User: How does a nanobody grip a mostly helical surface where small alanines lie among charged and aromatic side chains? It has to cover the nonpolar patches while accommodating the charges beside them. The target is a heme-binding protein from Frankia, possibly one domain of it.

Target: MTVSLEDARRIIAAGERYAIHLGQPVNLAVVDHAGILVAHVRMDNARLGTVDISVDRACAARASALPSRLVNHTGGELGGGEPGDDGWFRPSSAAGSGLTGAVPLWRNGLIVGAVGVSGGPTPHDEAIARAAAAAY

Starting nanobody: QVQLQESGGGLVQAGGSLRLSCAASGSITTKSIDGWYRQAPGKQRELLASIFSDGYTFYADSVKDRFTISRDNAKNTVYLQINSLKPEDTAVYYCNSLELLRDGNFQDYWGQGTQVTVSS

A model of the two together, with the target as the first chain:
């Protein structure tokens, strides 16, 4: 099972509405269970150069198969293996926030895709991604 | 359907602390984003902190070192701990709940506000 275009449109709409609520224009991308782009929206006035970042974040979140958090130099909620530059979060050794701007999408315990957001400070991007994923 | 009521405001000296409470009447059965805002006279309402139904918290840069948002699901209540208060923090504080709907819309609920006054 994978995320549908209909679901992707709903996910993006929710994220976009929350981004408007925050006053933060962004790019939002949804990828399927295979990491292939399903839908992408660039909001008016979103910072240039963040289109690819939103897609990359969605792909990374899918690839990690972790709960909601990916960071370049910190990890998510689940403990991982040894330290490295693979993007895994390790709570005992990490100094960062655990924010990634992307959220994997799950159905019945299986990964079906991910949503990635980019355009503002990472905390804003993370909040928007979570609002988007909530519509799934 | 859902009604929010703030409490815990009042007059406090600079350097003091208050805990604001936002009690919700009714049951929220969908995902939500709950938040605290404030509005000083003549200024726009500003977001201070949000807490998502999954426990994720988000803070405005201006307050992230002094304010803490939390939720007690058993009491259906969201709290804002506001520490190291300054006269600039004087405002009406509002709680808000955004109920996220499956179709991509959300329902917006606001409390009536509670006054916080910080004396020098």
């Amino acid at each position: 099972m994978t995320v549908s275009l209909e679901d992707a449109r709903r996910i993006i709409a929710a994220g976009e509405r929350y981004a408007i609520h925050l006053g933060q224009p962004v790019n939002l991308a949804v990828v399927d269970h295979a990491g292939i782009l399903v839908a992408h929206v660039r909001m008016d006035n979103a910072r240039l150069g963040t289109v690819d970042i939103s897609v990359d974040r969605a792909c990374a979140a899918r690839a990690s198969a972790l709960p909601s958090r990916l960071v370049n130099h910190t990890g998510g909620e689940l403990g991982g293996g040894e330290p490295g530059d693979d993007g895994w979060f390790r709570p005992s050794s990490a100094a960062g926030s655990g924010l990634t701007g992307a959220v994997p999408l799950w159905r019945n315990g299986l990964i079906v895709g991910a949503v990635g957001v980019s355009g503002g400070p990472t905390p804003h991007d993370e909040a928007i991604a979570r609002a988007a994923a909530a519509a799934y | 359907q859902v009604q929010l009521q703030e409490s815990g405001g009042g007059l406090v000296q600079a350097g003091g602390s208050l805990r604001l409470s936002c009690a919700a009447s009714g049951s929220i059965t969908t995902k939500s984003i709950d938040g605290w805002y404030r509005q000083a006279p003549g200024k726009q309402r500003e977001l201070l902190a949000s807490i998502f139904s999954d426990g994720y918290t988000f803070y405005a840069d201006s307050v992230k070192d002094r304010f803490t948002i939390s939720r007690d699901n058993a009491k259906n209540t969201v709290y804002l701990q506001i520490n190291s208060l300054k006269p600039e923090d004087t405002a009406v504080y509002y709680c808000n709940s955004l109920e996220l709907l499956r179709d991509g819309n959300f329902q917006d609920y606001w409390g009536q506000g509670t006054q916080v006054t910080v004396s020098s």

Reply: All three CDRs and a framework tyrosine meet that surface. Every structure and binding effect here is computed, not measured. Numbering runs sequentially along each chain, without an antibody scheme, and each candidate is compared with the incumbent, the best design so far.

User: In CDR3, Asn105 lies against the target's Arg17 and hydrogen-bonds to it. What does N105D do?

Reply: It scores level with the starting design, which stays the incumbent. Asp105 forms a salt bridge with Arg17, but the cost of stripping water from the charges may offset their attraction.

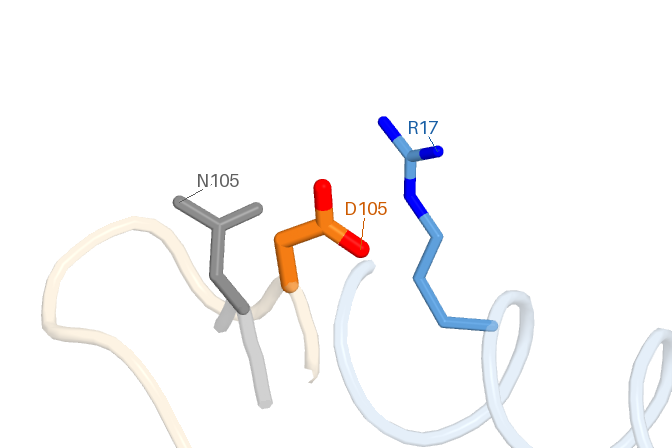
N105D beside Arg17, with the old side chain gray, the new one orange and the target residue blue. Here and below, any dashes link polar atoms that lie close in one sampled model; the text follows the consensus of the predictions, so the two can differ.

User: Asp54 in CDR2 has a salt bridge to the target's Arg130. What about D54F?

Reply: The predicted effect is strongly negative, and no reliable binding arrangement emerges. Phenylalanine cannot pair with arginine's charge and adds bulk, so the swap probably removes an anchor.

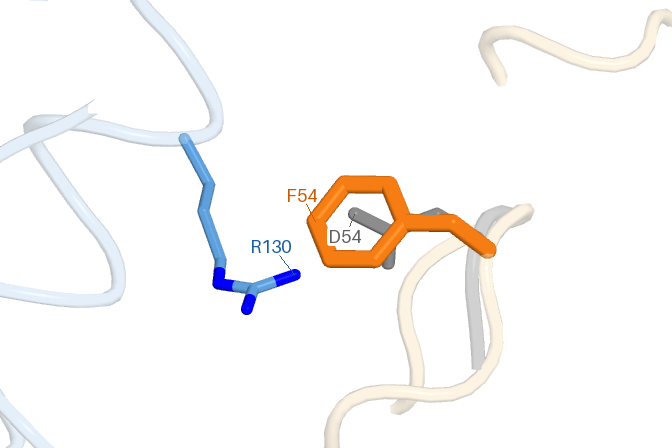
D54F laid onto the incumbent's pose, near target Arg130.

User: Also in CDR2, Tyr56 rests on the target's Leu99, Glu126, Ala127 and Arg130, and Phe58 on its Pro123 and His124. How do D54Q, Y56M and F58Q fare together?

Reply: They come out far behind in the prediction, with the nanobody's placement uncertain. Losing a charge and two rings could undermine CDR2's hold, though no single swap can be blamed.

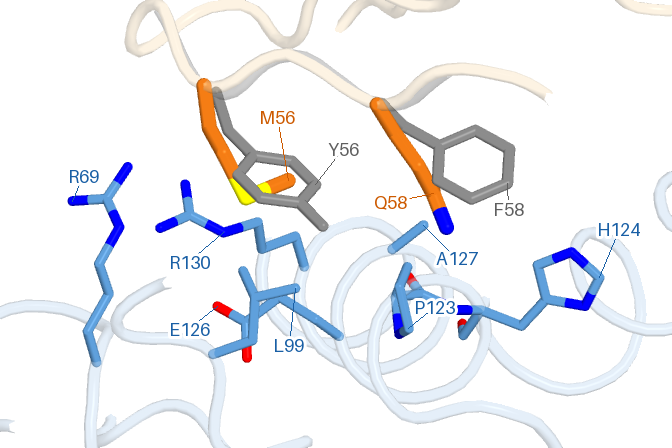
F58Q and Y56M laid onto the incumbent's pose, near target Leu99, Pro123, His124 and Arg130.

User: CDR2's Phe52 sits against the target's Tyr18, Ala127, Arg130 and Ala131. What happens with F52W?

Reply: This candidate scores below the incumbent. Trp52 loses Tyr18 while keeping the other contacts, and binder Lys31 gains a hydrogen bond to the backbone of target Ala134. The larger ring may fit less well between the helices.

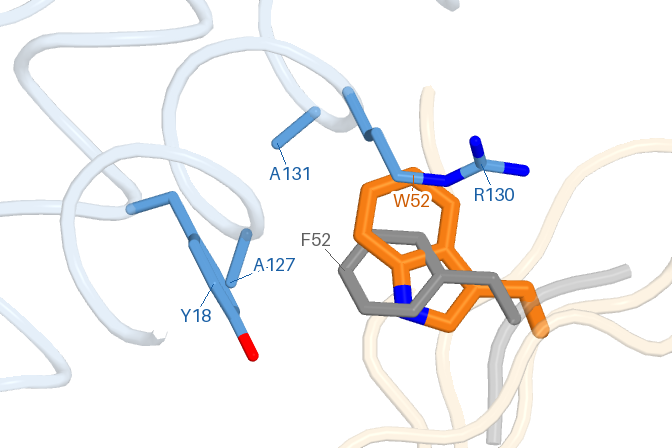
F52W among target Tyr18, Ala127, Arg130 and Ala131.

User: Arg102 in CDR3 hydrogen-bonds through its backbone to target Arg10, and also bonds to the backbone of target Tyr136. And R102Q?

Reply: The prediction hardly moves, so the incumbent stays. Gln102 only grazes Arg10, while binder Lys31 again picks up the bond to target Ala134. Arg102's bonds appear dispensable or readily compensated.

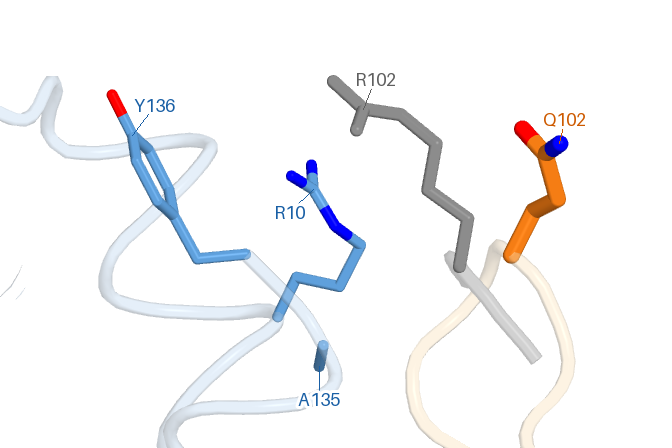
R102Q with target Arg10, Ala135 and Tyr136.

User: CDR3's Gly104 brushes the target's Arg10, Ala13, Ala14, Arg17 and Ala135. Suppose G104R accompanies D54F, at the position that pairs with target Arg130?

Reply: That candidate is much less likely to bind, by the model, and has no dependable pose. D54F alone does the same, so the effect of Arg104 cannot be read from it.

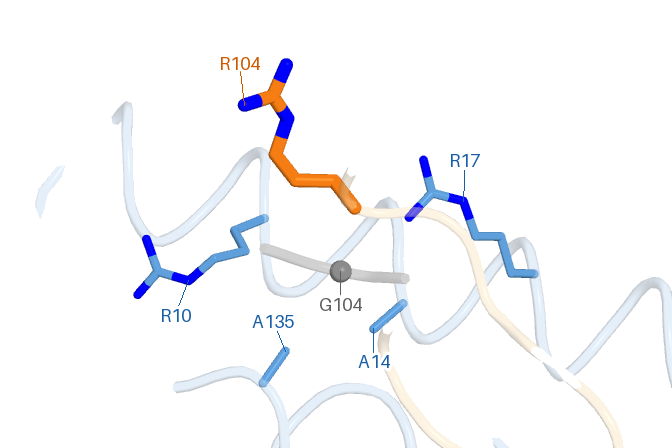
G104R laid onto the incumbent's pose, near target Arg10, Ala14, Arg17 and Ala135.

User: What about F58L, where the CDR2 ring touches target Pro123 and His124?

Reply: It scores above the starting design and becomes the incumbent. Leu58 keeps both contacts and adds the target's Leu22. A branched nonpolar side chain probably fits this corner better than a flat ring.

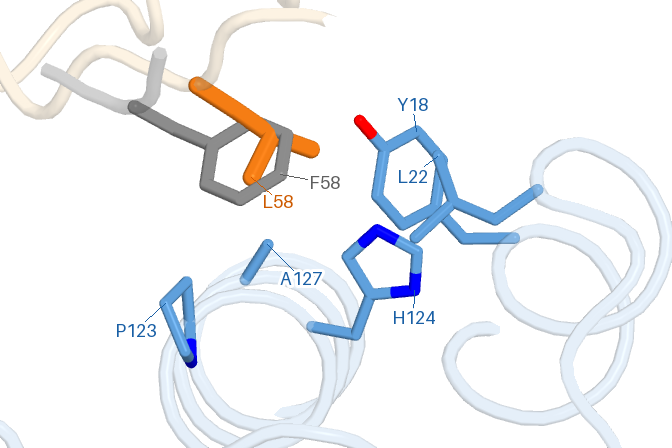
F58L with target Tyr18, Leu22, Pro123, His124 and Ala127.

User: Binder Asp54 now touches target Trp88 as well as Arg130. What if D54E comes with L58T, in that corner by target Leu22?

Reply: The pair falls far behind in the prediction. Glu54 keeps the salt bridge but not the Trp88 contact, and Thr58 merely skims target Pro123 and Ala127. Binder Tyr56 also loses target Leu99 and a hydrogen bond to Pro123's backbone. The longer acid may displace the loop, or the smaller, more polar threonine may leave the corner underfilled.

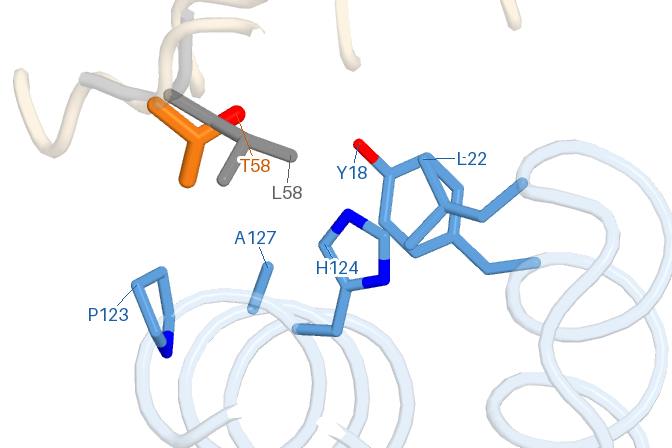
L58T with target Tyr18, Leu22, Pro123, His124 and Ala127.

User: In the incumbent, Tyr56 has that backbone bond and lies on target Leu99, Glu126, Ala127 and Arg130. What does Y56F change?

Reply: The predicted effect is about neutral, and tyrosine stays. Phe56 gives up the bond and Leu99 but keeps the rest, suggesting that the ring matters more than its hydroxyl.

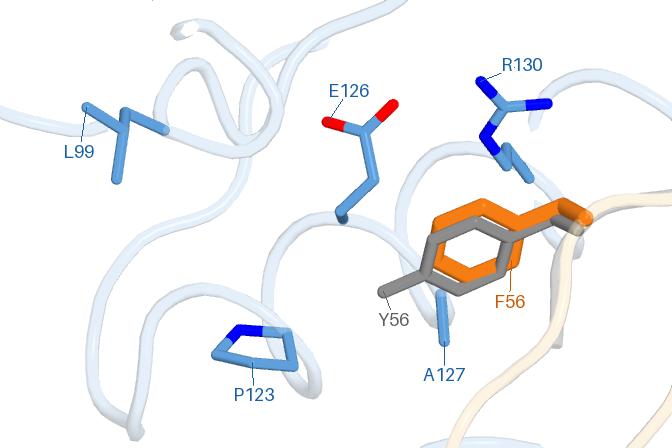
Y56F with target Leu99, Pro123, Glu126, Ala127 and Arg130.

User: Ser50 in CDR2 lightly touches the target's Tyr18. How does S50G do?

Reply: It scores below the incumbent. Gly50 has no lasting contact, binder Tyr56 loses target Leu99, and binder Leu58 loses target His124. Glycine's flexibility may loosen the support for CDR2.

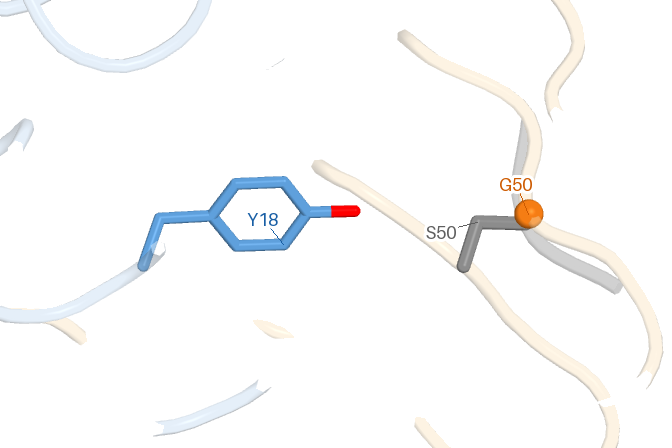
S50G beside target Tyr18.

User: CDR3's Leu100 covers the target's Ala134 and Ala135. What about L100Q?

Reply: By the model, binding becomes less likely. Gln100 keeps only Ala135, and binder Lys31 no longer rests against Ala134. A polar amide is probably a poor partner for alanine methyl groups.

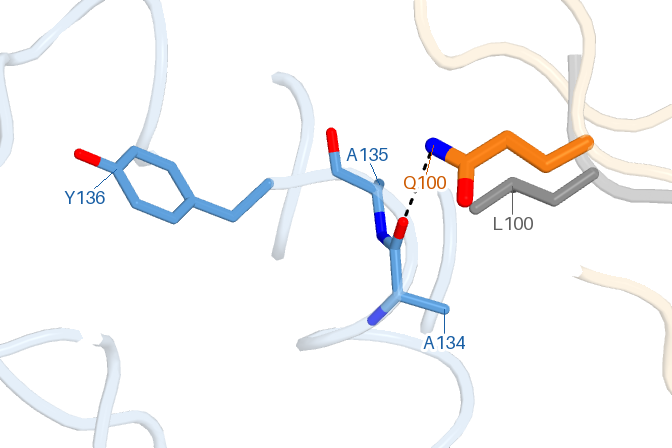
L100Q with target Ala134, Ala135 and Tyr136.

User: Consider K31M, Y56D and G104D. In CDR1, Lys31 bonds to the backbones of target Asp86 and Ala134. Binder Tyr56 lies across the patch around target Glu126, and binder Gly104's backbone now bonds to target Arg17.

Reply: The predicted effect is large and negative, leaving no trustworthy pose to inspect. Replacing a ring with an acid beside Glu126 could cost packing and add repulsion, but the other swaps may contribute.

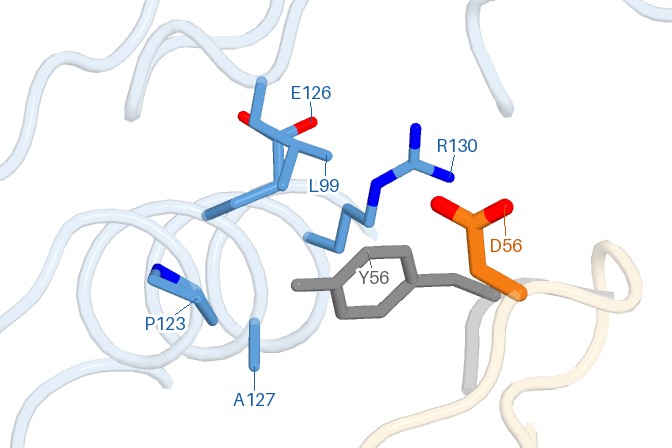
Y56D laid onto the incumbent's pose, near target Leu99, Pro123, Glu126, Ala127 and Arg130.

User: Asp34 in CDR1 has no consistent target contact, while binder Asn105 hydrogen-bonds to target Arg17. What do D34M and N105D give?

Reply: This candidate comes out ahead in the prediction, and both swaps carry forward. Asp105 lies against Arg17 and forms a salt bridge, and binder Gly104 gains a backbone-to-backbone hydrogen bond with target Ala14. Met34 makes no steady contact. N105D alone is neutral in the starting design, so Met34 may help indirectly, but nothing isolates its role.

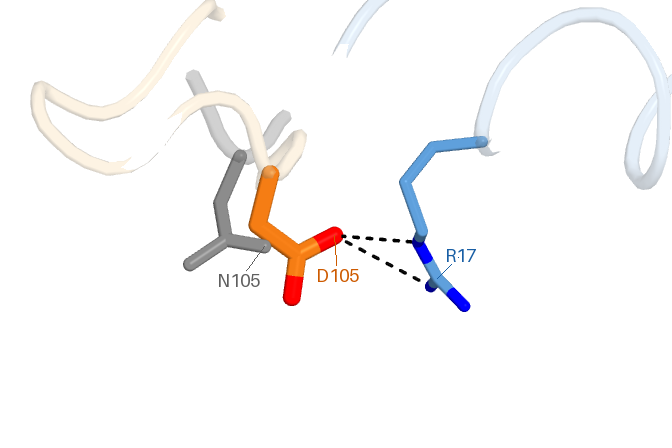
N105D beside target Arg17.

User: How about Y56K, F106N and D108S? Binder Tyr56 still spans the patch including target Glu126 and Arg130. In CDR3, Phe106 rests on target Ala14 and Arg17, and Asp108 just reaches target His21.

Reply: The combination scores far below the incumbent, and the model cannot place it with confidence. Removing two aromatic contacts is a plausible cause, though the swaps' effects cannot be separated.

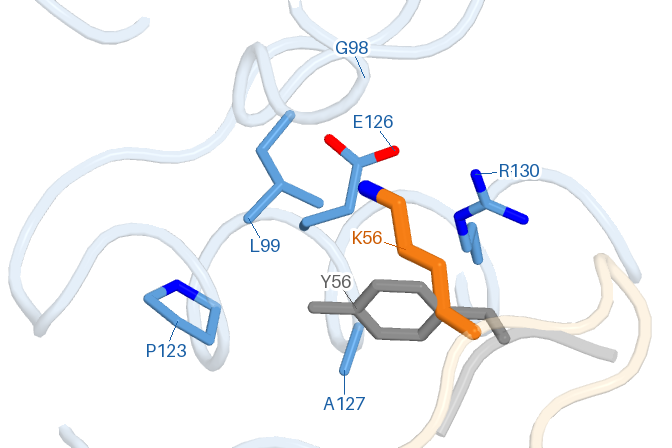
Y56K laid onto the incumbent's pose, near target Leu99, Pro123, Glu126, Ala127 and Arg130.

User: Within CDR3, Leu100 covers target Ala134 and Ala135, Asp103 grazes target Arg10 and Ala13, and Gln107 has no regular partner on the target. What follows from L100V, D103T and Q107D?

Reply: The predicted effect is positive, making this the incumbent. Val100 keeps both alanines, Thr103 brushes Arg10, and Asp107 has no steady contact. Binder Ser50 gains a hydrogen bond to target Tyr18, and binder Lys31 one to the backbone of target Tyr136.

There are apparent costs too. The binder's Lys31 and Asp105 lose their packing against target Ala134 and Arg17, respectively, its Gly104 loses the bond to target Ala14, and its Arg102 approaches the like charge of target Arg10. The loop may settle more favorably overall, but these mixed contacts do not clearly explain the gain or credit any one swap.

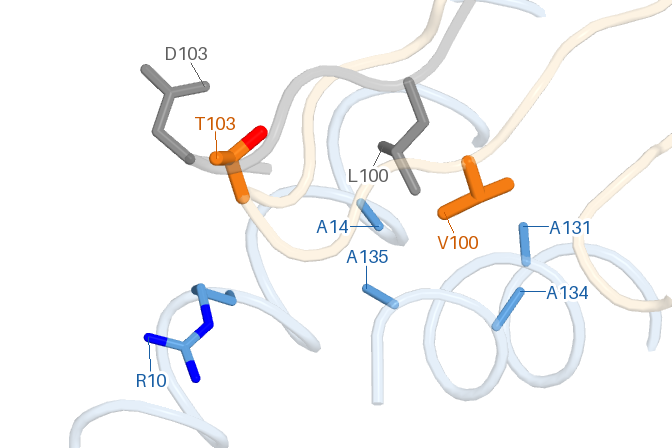
L100V and D103T with target Arg10, Ala14, Ala131, Ala134 and Ala135.

User: Which design is best overall?

Reply: The one carrying D34M, F58L, L100V, D103T, N105D and Q107D. It scores far above the start, with a confidently predicted interface.

Final nanobody: QVQLQESGGGLVQAGGSLRLSCAASGSITTKSIMGWYRQAPGKQRELLASIFSDGYTLYADSVKDRFTISRDNAKNTVYLQINSLKPEDTAVYYCNSLEVLRTGDFDDYWGQGTQVTVSS

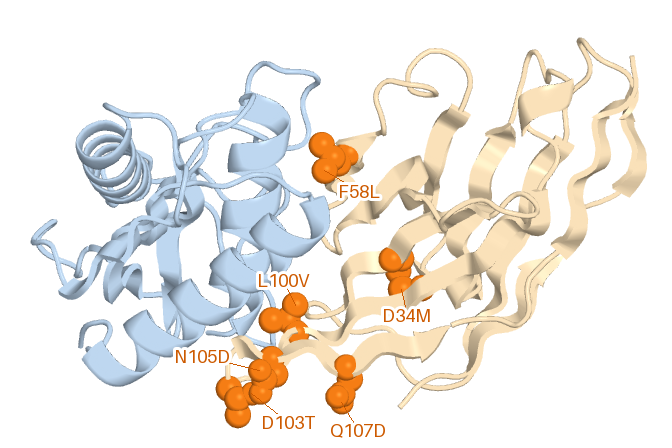
The whole final complex, with the target pale blue, the binder pale orange and side chains that differ from the start as orange spheres.

User: What does this target want from a binder?

Reply: The predictions favor nonpolar cover for the helices, flanked by acids that meet arginines. In CDR2, that means Phe52 spanning target Tyr18 and Ala131, tyrosine or phenylalanine at 56, Leu58 by target Leu22, and Asp54 paired with target Arg130. In CDR3, it means leucine or valine at 100 over the target's alanines. Binder Asp105 pairs with target Arg17, although its gain appears only in combination.

The binder's Ile33, Tyr37, Leu98 and Phe106 complete the modelled interface around target Arg17, Tyr18 and His21, but none is varied alone. Binder position 102 tolerates glutamine.

The predictions argue against phenylalanine at binder position 54, tryptophan at 52, glycine at 50 and glutamine at 100, and against combinations that remove the ring at 56 or put a polar side chain at 58.